# Antibody Fv variants against zebrafish SUMO1

The target is small ubiquitin-related modifier 1 from Danio rerio: MSDTETKPSSDGGEKKDGEYIKLKVIGQDNSEIHFKVKMTTHLKKLKESYSQRQGVPVNSLRFLFEGQRITDNLTPKELGMEDEDVIEVYQEQTGG

Starting Fv, with heavy (HC) and light (LC) chains each numbered sequentially: VH: QVQLQQSGPRLVRPSQTLSLTCAISGDSITSERLYWSWIRQSPSRGLEWLGRTKVYKRQKNYYAVSVKSRITVNPDTSRNQFTLQLNSVTPEDTALYYCARQLYERRTTLYFDYWGQGTLVTVSS VL: QSALTQPASVSGSPGQSITISCTGTSSDVLRYMEVSWYQQHPDKAPKVLLYDDSKRASGVSSRFSGSKSGNTASLTISGLQAEDQADYHCSSQLLPFRNVFGGGTKLTVL

Predicted starting complex, target first:
């Protein structure tokens, strides 16, 4: 649960630990929901909040950032995220 | 159609820098959803991913922990190619080196879909 | 050293099915991370067979299939043919944004 405005960064990816950024979460239907998160906050809450809005269990969805699966304990800082970055959300696939 | 063509020296002396080039044809190094990687292979370690660069929008580089103090991967958008530099090599860096394209499609995570032909680099005095 | 473990070798006769395993060295490595599989003939570059655990790459025979259960991924080759004799490698991601390969499995077709 981390919502505040974010400061622009101009220093080649250096971020203060308490800085907020806006992340765009885009579902399979191309709808967007925006979240403000601290750079050091685990993304678990974002995943749960998005899933709750979609009315599905969080474990039925997978959240991807630039080809990397987002697990609960990853932070925007660890993923190198910046303001306006996009998280893509898809239904979990059951393999054959 | 997409081809990755490698070039560079095959013999490097200890403590020098290993440099290899991967030229891309049939695709652009700046394409969306693509990463450009270096991987090496030796009998003792098998395949070992070393690092990659992403160029689309903003450049981001990622390196394996084992080499991150010595490695640089540099894209060259004007020549549509990328290079590996590995500093301070030892005989343990002797391996068959590959460049590879990594792709993520909608709904997928990264995988290596095109590989270069390989360059055997020997590090010895 | 690798976070992924494969058997060093497997063998089978033409027409049989064989399975090659790829297991994370810690209990959660592959539970949530997708696996890709690569075939490598002698003196050739690897070629992708499967990605995202079970999706076949373009042009790959349906004789190749993949699955994952818990921390173990499996590549199954049905209707084994002589040309399937090769090395097989699994790969996955380590967080954040790193890749790892298994040690490789040599398949011999007898």

All structures and binding effects here are inferred by computation, not observed.

## Around target R62, E66 and R69

Mutant 1 combines HC R to K at position 33, HC T to Q at position 109 and LC E to W at position 34. The old residues respectively pair with target E88, rest against G67, and form salt bridges with R62 and R69. The predicted interaction is far weaker than that of the starting design, which remains the baseline. No reliable pose emerges to explain why.

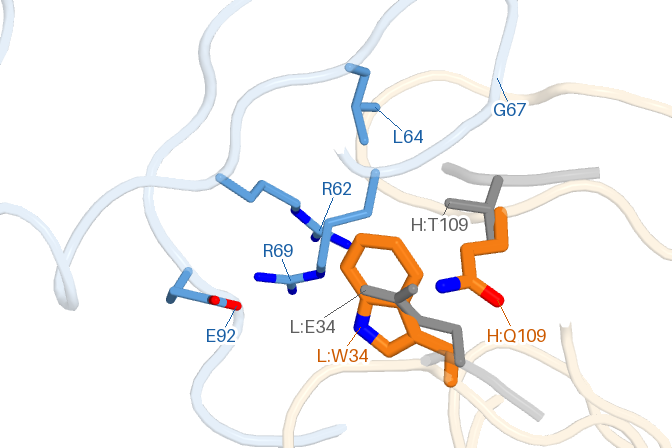
LC E to W at position 34 and HC T to Q at position 109 near target R62, G67 and R69, with old side chains gray, new ones orange and target residues blue. Dashes in these pictures mark polar contacts in a single prediction; the discussion ignores those that don't recur across predictions.

Mutant 2 makes HC Y to F at position 35 and LC E to D at position 34. The tyrosine hydrogen-bonds to the target E66 backbone; the glutamate bridges R62 and R69 but lies near acidic E92. This binder is predicted to outperform the baseline and replaces it. HC F35 only grazes target E66, while LC D34 keeps both bridges. The shorter acid may ease repulsion from target E92, though neither substitution is tested alone.

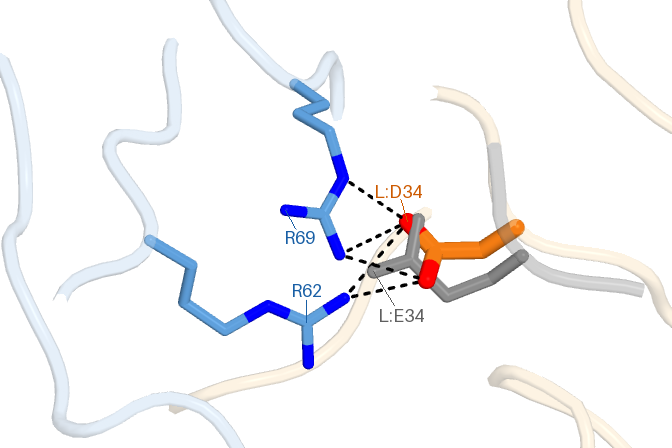
LC E to D at position 34, with target R62 and R69.

Mutant 3 carries HC R to Y at position 33, LC M to N at position 33 and LC L to N at position 95. The arginine pairs with target E88, the methionine contacts R69, and the leucine covers T71 and L74. Modelled engagement fades sharply. LC N95 keeps target L74 and hydrogen-bonds to Q68, but the E88 bridge and some packing disappear, plausibly outweighing that bond.

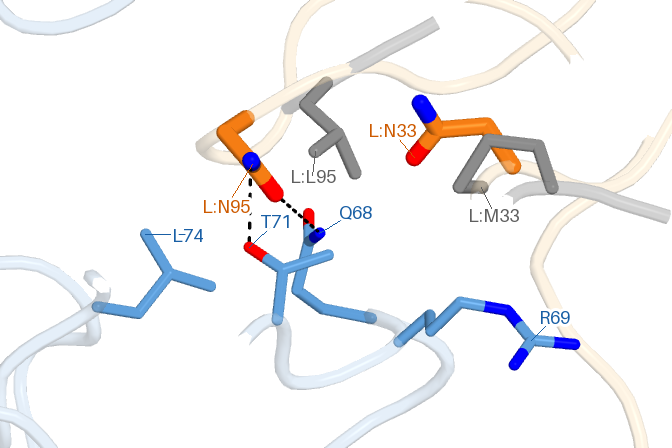
LC L to N at position 95 and M to N at position 33, with target Q68, R69, T71 and L74.

## The target G67–Q68 loop and its flanks

Mutant 4 introduces HC T to Y at position 109 and LC Q to F at position 93. The threonine touches target G67; the glutamine hydrogen-bonds to Q68 and the G67 backbone. Predicted binding gets much worse. The pose is uncertain, so crowding by the new rings is only a guess.

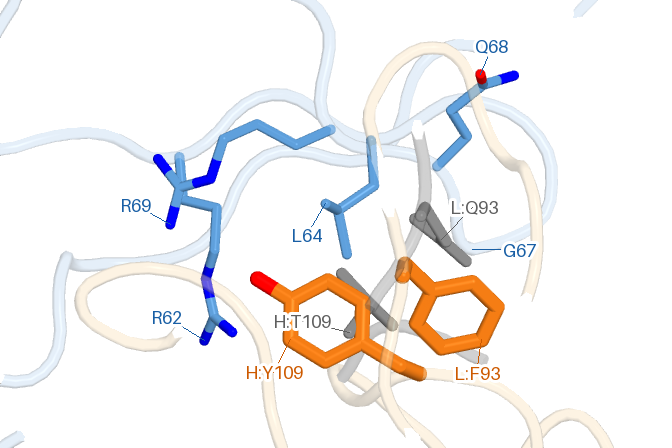
HC T to Y at position 109 and LC Q to F at position 93, with target G67, Q68 and R69.

Mutant 5 pairs HC T to M at position 108 with LC Q to S at position 93. The threonine skims target R62, L64 and G67, while the glutamine bonds to G67 and Q68. The computed interaction loses strength against the baseline. Both new residues make only faint contact. Serine may be too short, or methionine too large.

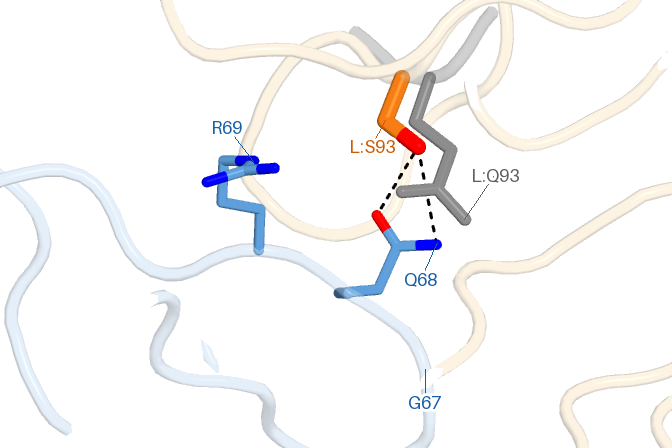
LC Q to S at position 93, with target G67, Q68 and R69.

Mutant 6 has HC R to H at position 106 and LC D to Y at position 34. The arginine contacts target Y90 and the Q28 backbone; the aspartate bridges R62 and R69. In the model, this binder underperforms the baseline. HC H106 makes little contact. LC Y34 lies against target R62 and hydrogen-bonds to R69 and E92, probably a poor exchange for charge pairing.

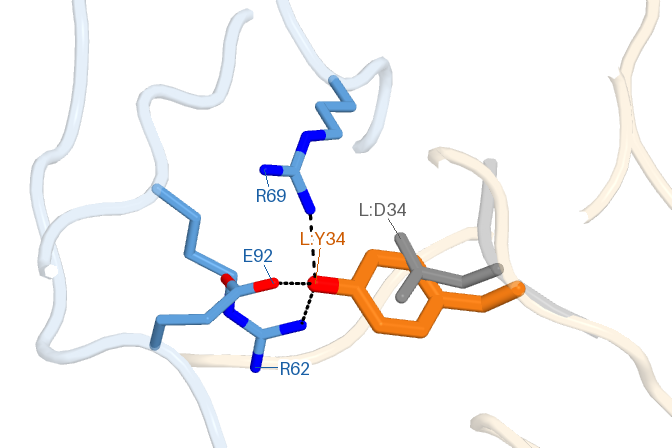
LC D to Y at position 34, with target R62, R69 and E92.

## Target E66 and the neighbouring strands

Mutant 7 makes HC K to Y at position 60 and HC L to Y at position 110. The lysine bonds to target E66 and the G80 backbone; the leucine meets G67 through packing and a backbone hydrogen bond. Engagement is expected to fall steeply. No dependable pose is available, though the tyrosines may be too bulky.

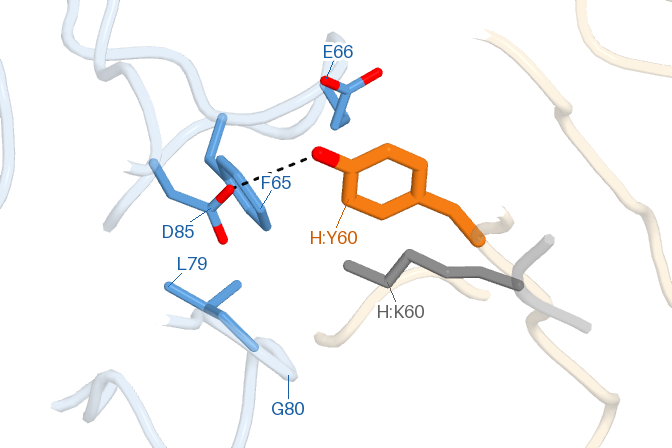
HC K to Y at position 60, with target E66, G80 and D85.

Mutant 8 carries HC K to H at position 54 and HC Y to H at position 104. The lysine forms a salt bridge with target E66, and the tyrosine covers E66 and G67. Computed binding gets far worse. HC H54 hydrogen-bonds to target E66, and HC H104 to E88. HC E32 now lies near target E88, so repulsion may contribute.

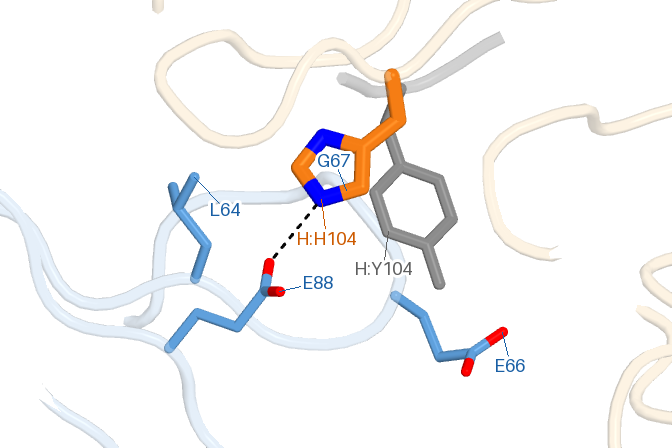
HC Y to H at position 104, with target E66, G67 and E88.

Mutant 9 combines HC K to L at position 54, HC R to G at position 107 and LC F to L at position 97. The lysine pairs with target E66, the arginine contacts R62 and Y90, and the phenylalanine touches F65, Q68 and L79. The predicted interaction keeps roughly the baseline's strength, and nothing carries forward. This lysine's bridge and the target F65 contact vanish; backbone bonds from HC G107 to target R62 and Y90 may compensate.

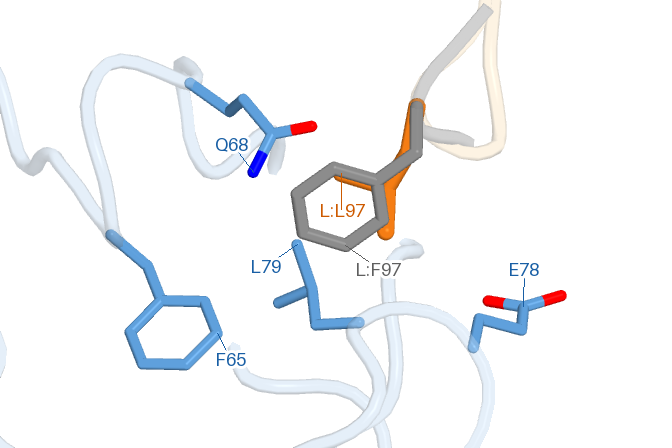
LC F to L at position 97, with target F65, Q68 and L79.

Mutant 10 pairs HC R to G at position 107 with LC L to G at position 30. The arginine leans on target Y90 and bonds through its backbone to R62; the leucine has no stable contact. This binder is predicted to outperform the baseline, and both substitutions stay. HC G107 keeps the backbone bond. LC Y32 trades its backbone bond to target R69 for packing against R69 and T71, suggesting that glycine lets one or both loops settle differently.

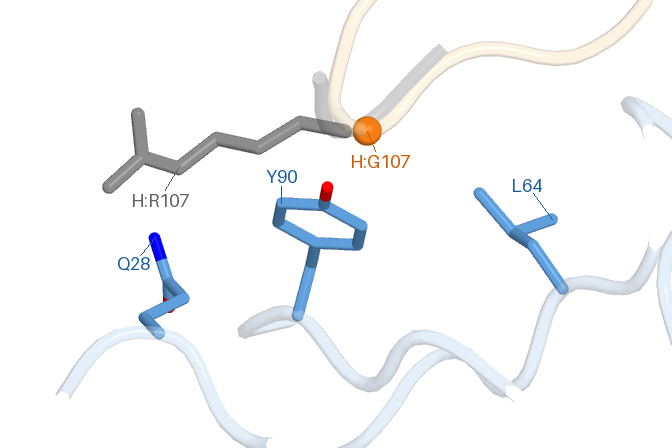
HC R to G at position 107, with target Q28, L64 and Y90.

## From target R62 to the acidic edge at E82

Mutant 11 introduces LC Y to D at position 32 and LC Q to L at position 93. The tyrosine contacts target R69 and T71; the glutamine bonds to G67 and Q68. Modelled engagement remains about steady, and the baseline stands. Both replacements preserve the packing, and HC T109 gains contact with target G67. The glutamine's hydrogen bonds appear dispensable here.

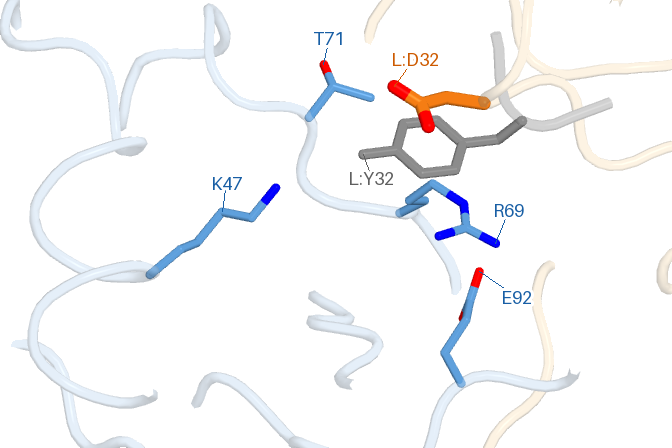
LC Y to D at position 32, with target R69 and T71.

Mutant 12 makes HC T to I at position 108, LC D to P at position 34 and LC F to L at position 97. The threonine skims the target, the aspartate bridges R62 and R69, and the phenylalanine contacts F65, E66, Q68 and L79. Predicted binding gets much worse. HC I108 adds little, LC L97 covers less, and LC P34 forms neither bridge. The lost charge is a likely contributor.

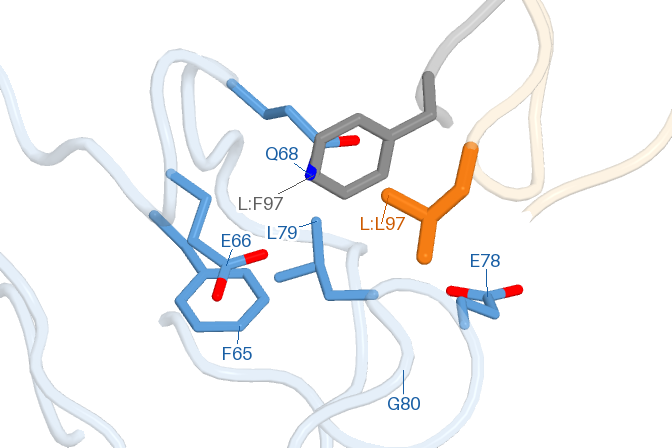
LC F to L at position 97, with target F65, E66, Q68 and L79.

Mutant 13 carries HC K to R at position 54, HC T to Y at position 108 and LC D to Y at position 34. The lysine pairs with target E66 and the aspartate with R62 and R69; the threonine makes glancing contact. The computed interaction is far weaker than the baseline's. HC R54 keeps its bridge, but LC Y34 cannot, and HC K60 loses its own to target E66. Poorer charge pairing may be responsible.

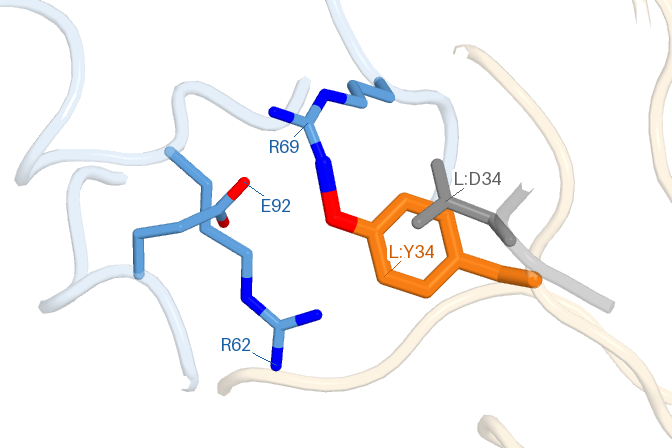
LC D to Y at position 34, with target R62, R69 and E92.

Mutant 14 combines HC R to S at position 58, HC Y to A at position 104 and LC F to V at position 97. The arginine bridges target E82 and D85, the tyrosine covers E66 and G67, and the phenylalanine contacts F65, E66, Q68 and L79. This binder roughly matches the baseline in predicted binding and is not kept. HC S58 hydrogen-bonds to target E82, and LC V97 retains Q68 and L79. The contacts do not explain why shrinking these side chains costs so little.

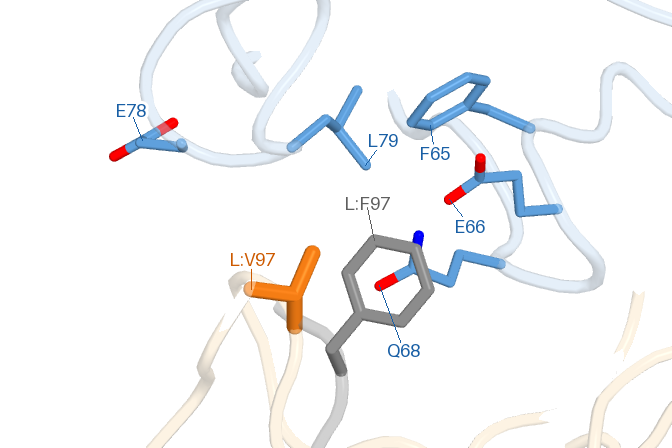
LC F to V at position 97, with target F65, Q68 and L79.

Mutant 15 has HC K to H at position 60, HC L to S at position 110 and LC Q to L at position 93. The lysine bonds to target E66 and G80, the leucine to G67, and the glutamine to G67 and Q68. Engagement is expected to hold about steady, leaving the baseline unchanged. HC S110 keeps the backbone bond, and HC H60 rests against target G80. New hydrogen bonds to target E78 and Y90 may offset the lost salt bridge.

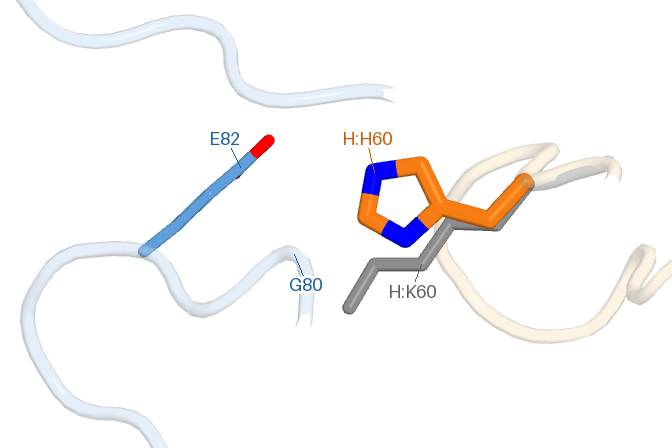
HC K to H at position 60 near target G80 and E82, with the old binder overlaid on the new pose.

## The rims at target Y90–Q93 and T71–L79

Mutant 16 makes HC G to V at position 107 and HC T to W at position 108. The glycine backbone bonds to target R62; the threonine brushes R62, L64 and G67. Modelled binding gets worse. Both replacements reach target Q93, but LC D34 loses its bridge to target R62, perhaps displaced by the added bulk.

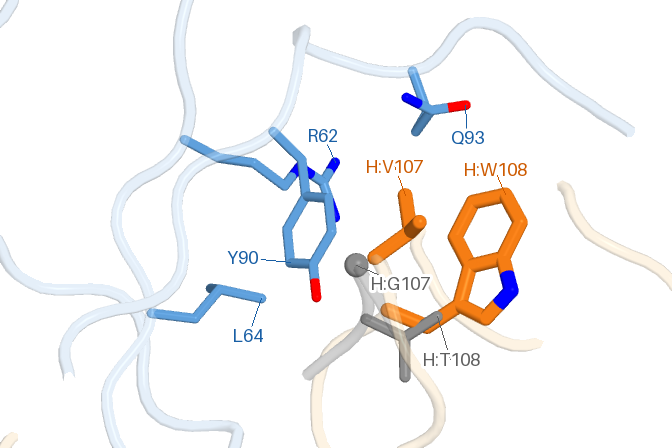
HC G to V at position 107 and T to W at position 108, with target R62, Y90 and Q93.

Mutant 17 changes LC Y to D at position 32, L to T at position 95 and F to E at position 97. The tyrosine touches target R69 and T71, the leucine T71 and L74, and the phenylalanine F65, E66, Q68 and L79. The predicted interaction gains strength, making this the baseline. LC D32 keeps target T71 and LC T95 keeps L74, while LC E97 has no lasting contact. LC L94 and P96 now engage target Q68, so the gain may reflect a reseated loop.

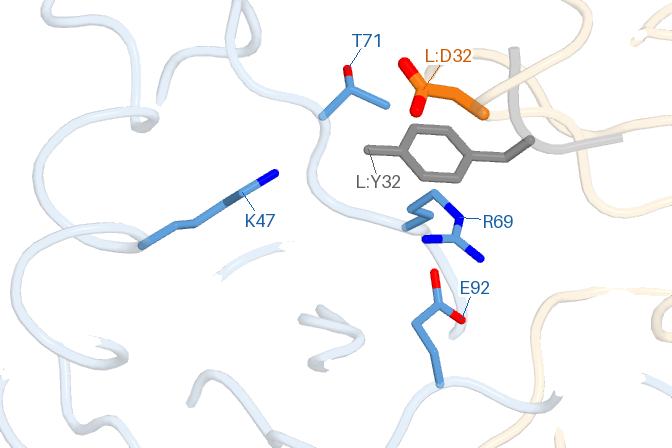
LC Y to D at position 32, with target R69 and T71.

Mutant 18 pairs HC R to H at position 106 with LC D to K at position 32. The arginine grazes target E88 and Y90; the aspartate rests against T71. This binder is computed to roughly match the baseline and is not kept. HC H106 stays peripheral. LC K32 bonds to target E92 and the N59 backbone but approaches positive R69, so attraction and repulsion may cancel.

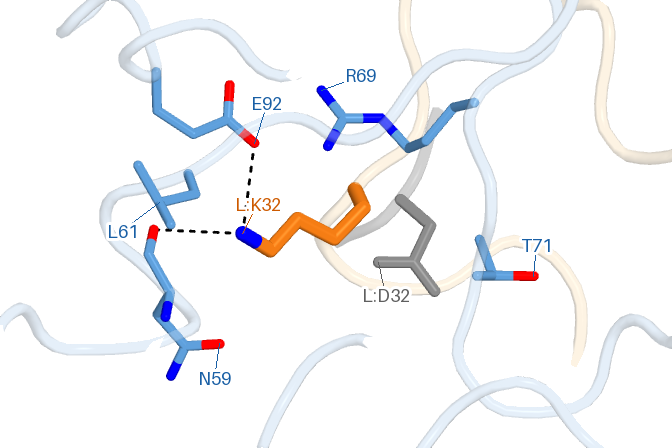
LC D to K at position 32, with target N59, R69 and E92.

## The whole interface

Mutant 17 is the best design, with predicted binding far better than the start: VH: QVQLQQSGPRLVRPSQTLSLTCAISGDSITSERLFWSWIRQSPSRGLEWLGRTKVYKRQKNYYAVSVKSRITVNPDTSRNQFTLQLNSVTPEDTALYYCARQLYERGTTLYFDYWGQGTLVTVSS VL: QSALTQPASVSGSPGQSITISCTGTSSDVGRDMDVSWYQQHPDKAPKVLLYDDSKRASGVSSRFSGSKSGNTASLTISGLQAEDQADYHCSSQLTPERNVFGGGTKLTVL

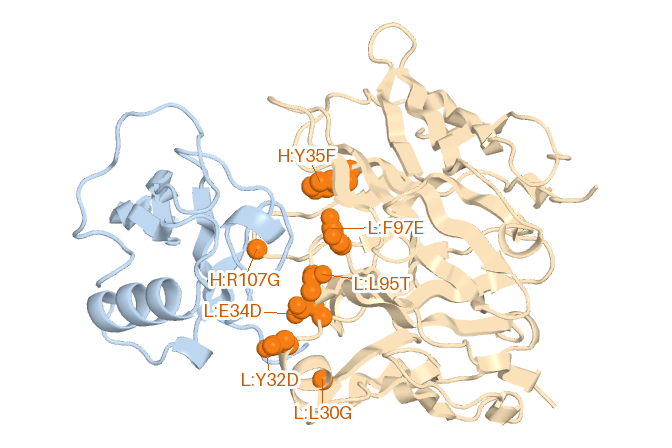
The final complex, with target pale blue, binder pale orange and side chains that differ from the start as orange spheres.

The predictions favor complementary charges on either side of the target's G67 loop. Basic HC R33, K54, R58 and K60 meet target E88, E66, E82 and D85, although some of these bridges can be spared. Short acids at LC 34 and 52 meet target R62, with LC D34 also holding R69. Every mutant lacking an acid at LC 34 or arginine at HC 33 ranks lower, though always alongside other substitutions.

Backbone bonds from HC G107, HC L110 and LC L94 support the centre, with packing from HC F35, HC Y104 and LC P96. The models favor glycine at HC 107 and accept small polar residues at LC 32 and 95, with no need for a ring at LC 97. They disfavor combinations that enlarge HC T108 or T109, or that remove the acid facing target R62 and R69.